# Mutations in a minibinder designed against YgiN

Target, the quinol monooxygenase YgiN from Oryzihumus: MTVLVEMDMPMPRELIEALGDKMGVHTKAPEGLVSHVLSETGEGCHVMDIWDSPEMFERFRDSELVPQMMSFLQERGMTPPEHLPDPKYTPVYDLVRGS

Starting minibinder, 66 residues: MNEKLKELIESFKDPEDRLAAFFNIYQALYYLSIKDNENRKEYRKLARELYREFSKEMKEFLKKEK

A model of the two together, with the target as the first chain:
Amino acid sequence: MTVLVEMDMPMPRELIEALGDKMGVHTKAPEGLVSHVLSETGEGCHVMDIWDSPEMFERFRDSELVPQMMSFLQERGMTPPEHLPDPKYTPVYDLVRGS
Amino acid sequence: MNEKLKELIESFKDPEDRLAAFFNIYQALYYLSIKDNENRKEYRKLARELYREFSKEMKEFLKKEK
């Protein structure tokens, strides 16, 4: 079931953008990703994605996002967060894209 | 108080160490703001001040990495 995935990320926007560049997600979207939206909240960032299923998001999270974030932060002496924020899943019943 | 945190971070001469110190303090303030509702406003203010102070330096450093 297509889902809206939301997470509040406790990271400066610049780090999230650099991580995305390292992972190459801007050149080739992960399988199952429909849309990715990143906004800034003043204390961090808010991620709002649409995925083909929670399972596809979780596969990407566990196989690529978490390992690469851990490596990225540890290489720079940055302490990885104690745990990632729990994602909030909301079913998507209608999606309209421009051309 | 912001000046003392700034001085601490700037005491690290290596740019990578300085930015790591910034990130680690920033993340700690973020999690304190979640756990301590009575002081949330103060922690958020400090986190925003640190972000404002060091975000450009972090962006420039990350773009220079090869």
């Amino acid at each position: 079931m297509t889902v809206l995935v939301e997470m509040d990320m406790p990271m400066p926007r610049e780090l999230i953008e650099a991580l995305g560049d390292k992972m190459g997600v801007h050149t080739k979207a992960p399988e199952g990703l429909v849309s990715h939206v990143l906004s800034e909240t003043g204390e961090g960032c808010h991620v709002m994605d649409i995925w083909d299923s929670p399972e596809m998001f979780e596969r990407f999270r566990d196989s690529e996002l978490v390992p690469q974030m851990m490596s990225f932060l540890q290489e720079r002496g940055m302490t990885p967060p104690e745990h990632l924020p729990d994602p909030k899943y909301t079913p998507v019943y209608d999606l309209v894209r421009g051309s | 108080m912001n000046e003392k945190l700034k001085e601490l971070i700037e005491s690290f001469k290596d740019p990578e160490d300085r930015l790591a110190a910034f990130f680690n303090i920033y993340q700690a303030l973020y999690y304190l703001s979640i756990k301590d509702n009575e002081n949330r406003k103060e922690y958020r203010k400090l986190a925003r001040e640190l972000y404002r102070e060091f975000s450009k330096e972090m962006k420039e450093f990350l773009k220079k990495e090869k």

The site comprised a strand and loop of the target (D8 to P12), the following helix (R13 to A18), a short loop (T41 to G44), and a helix end with its trailing loop (L73 to H83). All structures and binding effects here were computed, and would need experimental confirmation. The starting design, which served as the first lead, could not be placed reliably on the target.

## Round 1. L62F

With L62F introduced, the binder's predicted affinity held steady. The phenylalanine, in binder helix 3, lay against target L15, A18, F72 and R76. Although an aromatic ring suits this largely nonpolar patch, the new contacts brought no clear advantage, and the mutation was not kept.

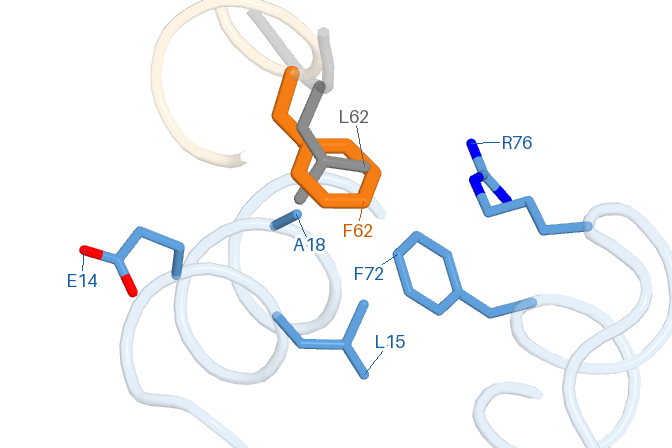
L62F beside target E14, L15, A18, F72 and R76, with the old side chain in gray, the new one in orange and target residues in blue. Throughout, dashed lines are the polar contacts of just the one model drawn; the text counts only contacts that most of the models share.

## Round 2. F22V+Y26D+E65D

The computed call on F22V+Y26D+E65D was worse than the current lead. Two aromatics in helix 2 gave way to smaller residues, and an acid in helix 3 was shortened. Neither design had a dependable binding mode, so contacts could not explain the decline. The set was dropped.

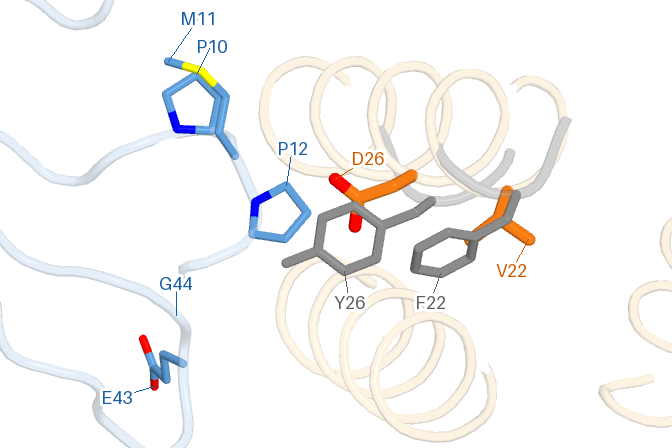
Y26D and F22V, shown with target P10, M11, P12, E43 and G44.

## Round 3. Q27L+E53Q+M58Y

In predicted binding, Q27L+E53Q+M58Y was improved, and it became the current lead. A defined interface emerged: L27 in helix 2 rested on target P10 and P81, while Y58 in helix 3 lay against target E14 and L15. Q53 made no lasting contact. Proline rings offer nonpolar surface that plausibly suits leucine better than glutamine, though no mutation was tested alone.

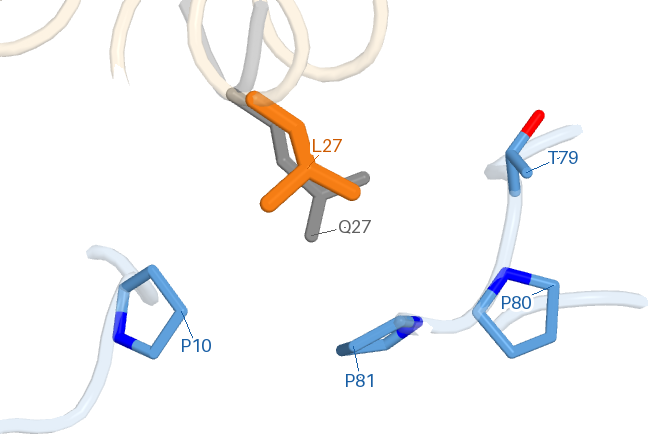
Q27L with target P10, T79, P80 and P81.

## Round 4. R40S

The R40S variant was expected to keep the affinity of the current lead. Neither side chain at this helix 3 position engaged the target consistently, which probably explains why the charge was dispensable. The lead retained R40.

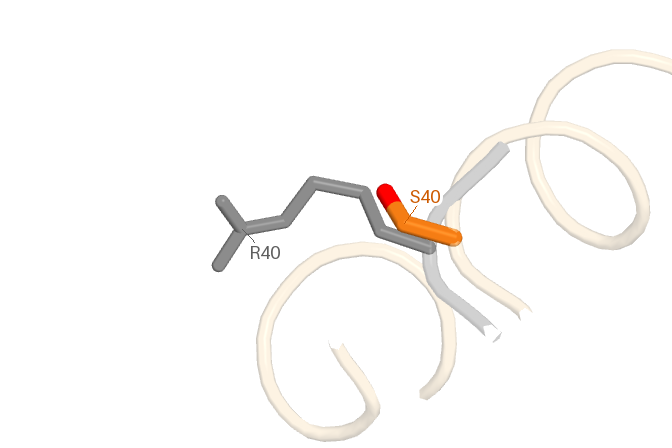
R40S, with no target residue near enough to be drawn.

## Round 5. L27Y+Y51L+Y58N

Once L27Y+Y51L+Y58N was made, the modelled binder gripped the target more loosely than the current lead. In the lead, Y51 of helix 3 packed against target P12, E43 and G44 and hydrogen-bonded to E40 and the R13 backbone. The variant, which had no reliable placement, changed this residue along with both contact residues gained in round 3. The cause could not be singled out, and all were rejected.

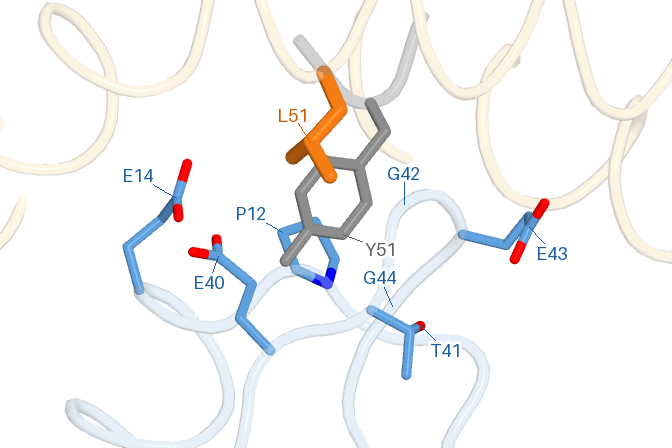
Y51L with target P12, E14, E40, T41, G42, E43 and G44.

## Round 6. Y51I

Predicted binding strength for Y51I was higher than for the current lead, which it replaced. Isoleucine kept only the contact with target P12, giving up the tyrosine's hydrogen bonds and its packing on E43 and G44. Those interactions were evidently not essential. A compact nonpolar group may fit more easily beside the proline, without the cost of burying a hydroxyl.

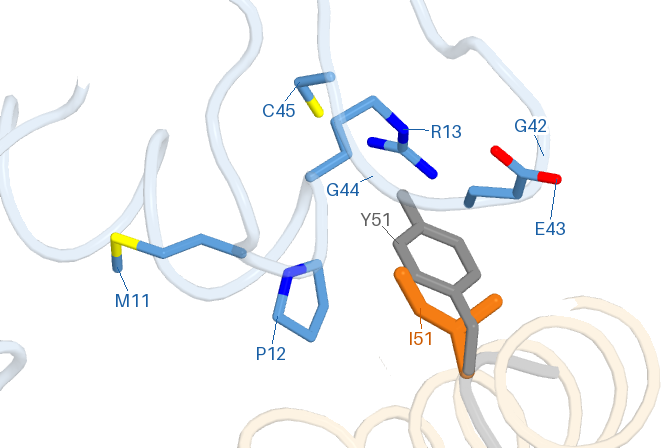
Y51I with target M11, P12, R13, G42, E43, G44 and C45.

## Round 7. Y58P

With Y58P introduced, computed affinity fell sharply. Binder Y58 had rested on target E14, whereas the variant no longer docked convincingly. Proline removes the ring and lacks the backbone NH needed for helical hydrogen bonding, so distortion of helix 3 may have compounded the lost contact. Y58 stayed.

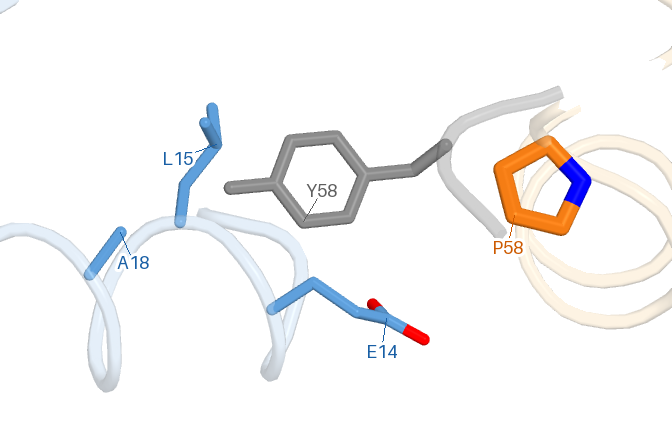
Y58P laid onto the earlier design's pose, with target E14, L15 and A18.

## Round 8. Y31S+K66R

For Y31S+K66R the predicted call was better, and both mutations were carried forward. Y31 in helix 2 had only grazed target P81 and H83; serine made no sustained contact, nor did either residue at the binder's C-terminus. Binder F23 also lost its packing on target M11, and binder N24 lost a hydrogen bond to T79. These changes did not account for the gain.

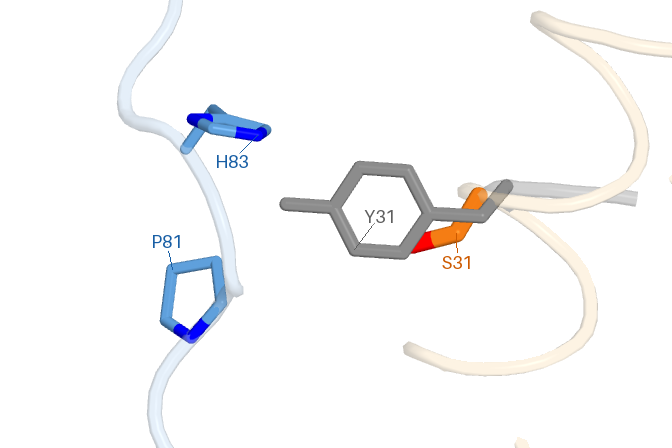
Y31S with target P81 and H83.

## Round 9. A20E+R44A+F54H

Modelled binding of A20E+R44A+F54H was severely impaired, and the set was discarded. In the lead, A20 of helix 2 sat against target G77, while in helix 3 R44 formed a salt bridge with target E43 and F54 packed on P12, L15 and M78. The variant could not be positioned with confidence. Crowding by glutamate, loss of the ion pair, or polar histidine on a hydrophobic patch could each have contributed.

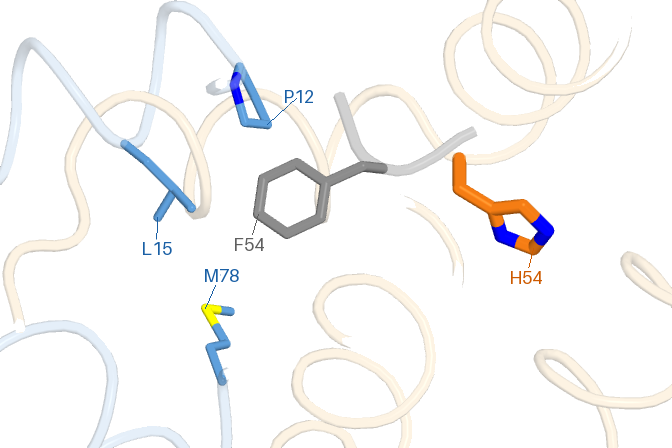
F54H laid onto the earlier design's pose, with target P12, L15 and M78.

## Round 10. F23M+R48Y+I51V

F23M+R48Y+I51V was predicted to lose much of the current lead's affinity. F23 in helix 2 had nestled among target P12, L15, L73 and M78, R48 in helix 3 had touched G42 and paired with E43, and I51 had covered P12. No well-defined complex remained. A flexible methionine and a shorter valine may fill the nonpolar surface less well, and tyrosine cannot form a salt bridge. None was kept.

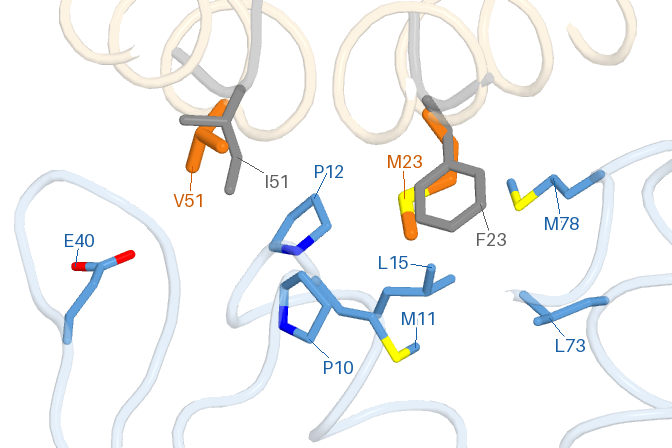
F23M and I51V with target P10, M11, P12, L15, E40, L73 and M78.

## Round 11. N24K+R44E+K59L

Once N24K+R44E+K59L was made, the predicted grip was far looser, so the lead stood. Binder N24, in helix 2, had hydrogen-bonded to the backbone of target G77 and T79, a role suited to its short amide. R44E turned a partner of target E43 into a like charge. K59L removed a positive charge near target R13, but any relief failed to offset the other changes, and the binding mode became uncertain.

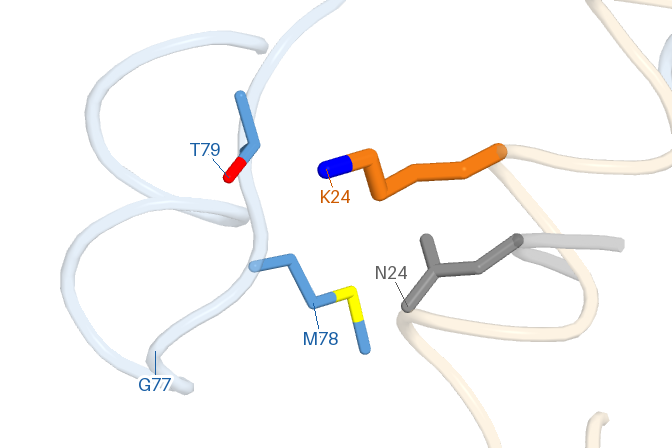
N24K with target G77, M78 and T79.

## Round 12. L19T+Y30F

Computed binding strength for L19T+Y30F was far below that of the current lead, and the pair was rejected. In helix 2, L19 had only brushed target M78, and Y30 had packed on P10. These modest contacts hardly explained why the variant lost its defined placement. Threonine may have weakened the helix or the binder's core, or the tyrosine hydroxyl may have mattered.

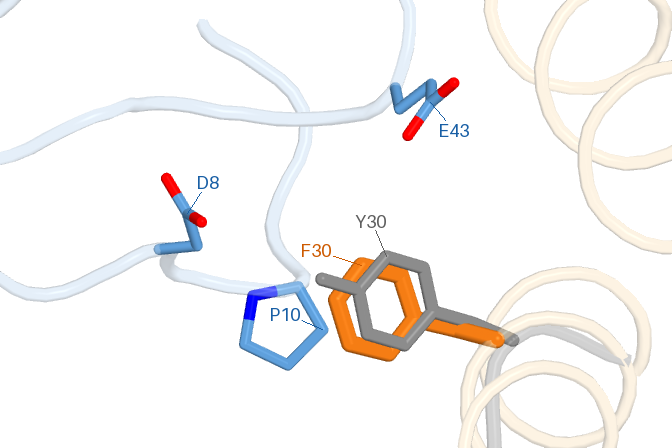
Y30F with target D8, P10 and E43.

## Round 13. E16L+Y26D+R44I

With E16L+Y26D+R44I introduced, predicted affinity dropped steeply, and the lead was unchanged. Binder E16 had only skimmed target R76, but Y26 in helix 2 had packed on P10 and E43 and hydrogen-bonded to the backbone of M11 and E43. Aspartate lacks that reach and would bring negative charge toward E43, just as R44I removed a salt bridge to it. This may be why no credible complex formed.

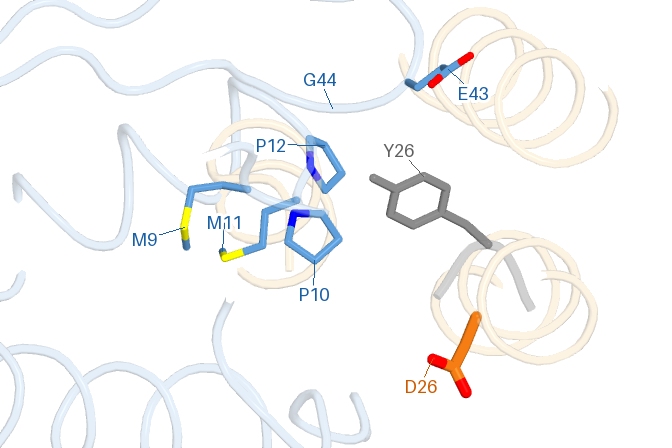
Y26D laid onto the earlier design's pose, with target M9, P10, M11, P12, E43 and G44.

## Round 14. Y26H+I51Q

The computed verdict on Y26H+I51Q was much worse, and neither mutation was retained. The variant's position on the target was unresolved. Histidine is probably too short to reproduce the backbone hydrogen bonds of binder Y26, while glutamine placed a polar amide where I51 had met target P12. Either could have been responsible.

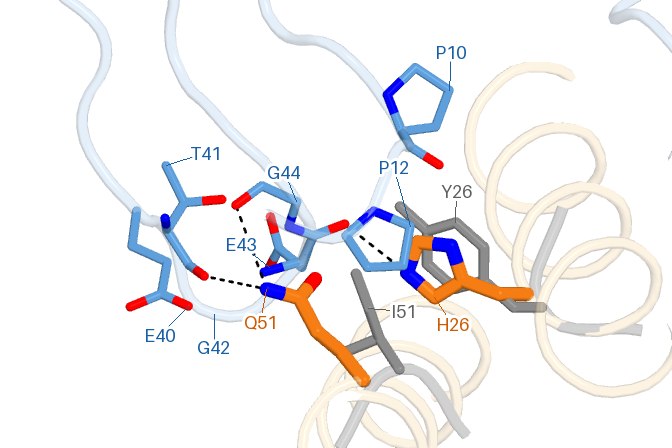
Y26H and I51Q with target P10, P12, E40, T41, G42, E43 and G44.

## Round 15. F22L+S31Y

In predicted binding, F22L+S31Y was improved, and it became the current lead. Position 22 made no persistent target contact with either side chain. The restored Y31 lightly touched target P10, P81, E82 and H83, and binder F23 regained M11. Since removing Y31 had also accompanied a gain in round 8, the tyrosine could not simply be credited; L22 may have adjusted packing within the binder.

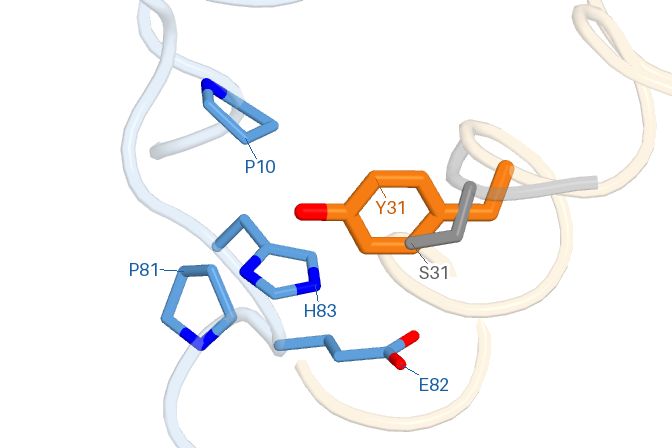
S31Y with target P10, P81, E82 and H83.

## Round 16. A20G+Y30M

A20G+Y30M was expected to lose affinity relative to the current lead, and was set aside. Where binder A20 had packed on target G77, glycine made only glancing contact with G77 and M78. M30 lay against target E43 instead of P10. Glycine's weak helix preference and the loss of ring-on-proline packing were both plausible costs.

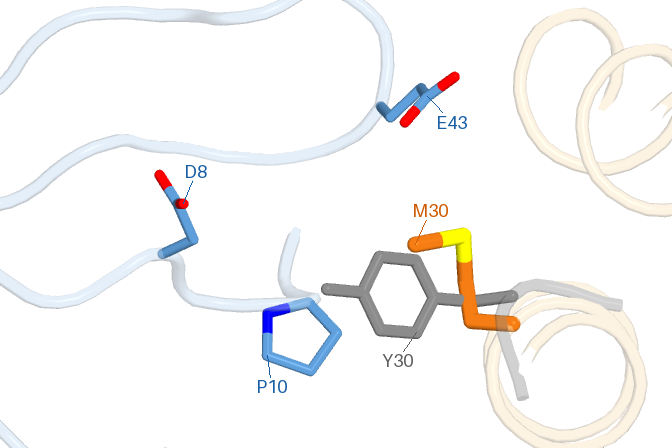
Y30M with target D8, P10 and E43.

## Round 17. L27M+I51A+Y58L

Once L27M+I51A+Y58L was made, the modelled grip was much looser, and the lead was kept. M27 preserved packing on target P10 and P81, but A51 scarcely reached P12, and L58 only grazed E14, L15 and F72. Binder E16 gained contact with target R76. Binder Y26 packed on M11 and P12 instead of E43 and lost its backbone hydrogen bonds, suggesting that smaller side chains on helix 3 let the interface slip.

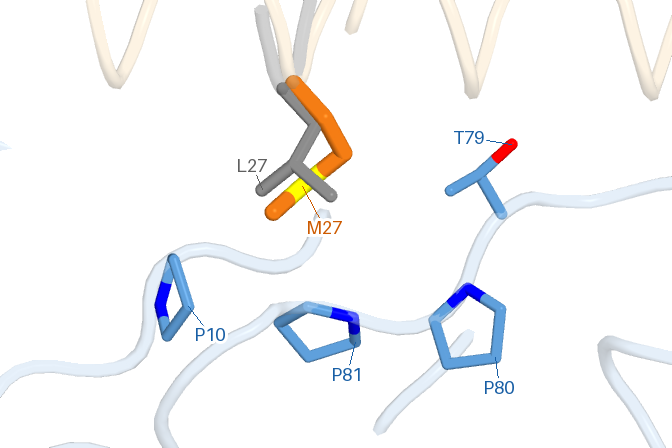
L27M with target P10, T79, P80 and P81.

## Round 18. I34K+N37E+L62K

Predicted binding strength for I34K+N37E+L62K was higher than for the current lead, and all three mutations were adopted. The positions lay in helix 2, the following loop and helix 3, and none held a steady target contact before or after. Replacing exposed hydrophobic residues with charged ones may have favored the binder's fold, but the contacts offered no explanation.

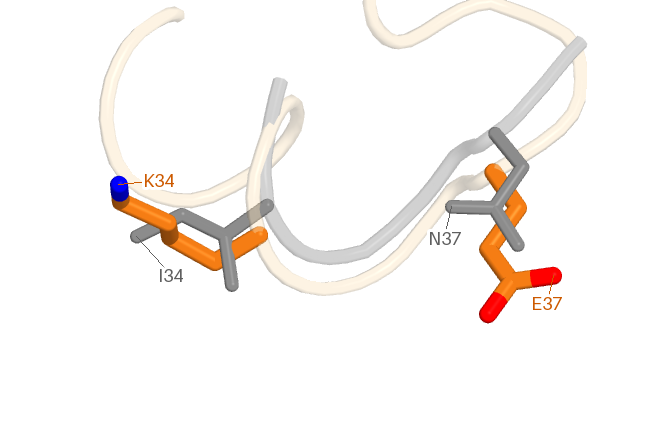
I34K and N37E, with no target residue near enough to be drawn.

## The resulting design

The round 18 design was the best overall, with a confidently modelled interface and far better predicted binding than the start. It carried F22L+Q27L+I34K+N37E+Y51I+E53Q+M58Y+L62K+K66R.

Final sequence: MNEKLKELIESFKDPEDRLAALFNIYLALYYLSKKDEENRKEYRKLARELIRQFSKEYKEFKKKER

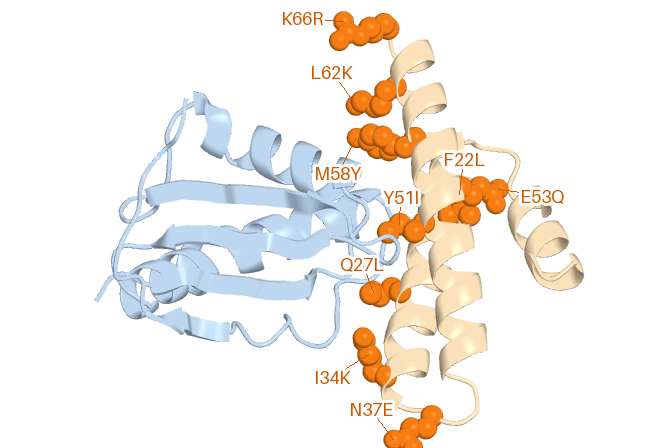
The whole final complex, with the target in pale blue, the binder in pale orange and side chains differing from the start as orange spheres.

## What the target wants from a binder

The predictions favored hydrophobic cover for the target's nonpolar patch. Binder F23 packed on M11, P12, L15, L73 and M78, and F54 shared much of that surface. Compact I51 outperformed tyrosine against target P12, while L27 and Y30 covered P10.

Around this core, the favored design matched exposed target backbone with hydrogen-bonding side chains: N24 for G77 and T79, Y26 for M11 and E43, and Y31, which also packed on P81, for H83. Binder R44 and R48 formed salt bridges with target E43, and S55 and Y58 met target E14 through a hydrogen bond and packing, respectively. Binder K59 remained near the like charge of target R13, and its replacement was never tested alone.

The predictions disfavored proline at binder position 58. On less direct evidence, because the mutations came in groups, they also argued against acidic residues facing target E43, loss of the arginines or Y26, polar residues at binder positions 51 and 54, and shrinking the side chains that covered the prolines. Added contacts did not by themselves ensure better predicted binding, and some gains came with changes away from the interface.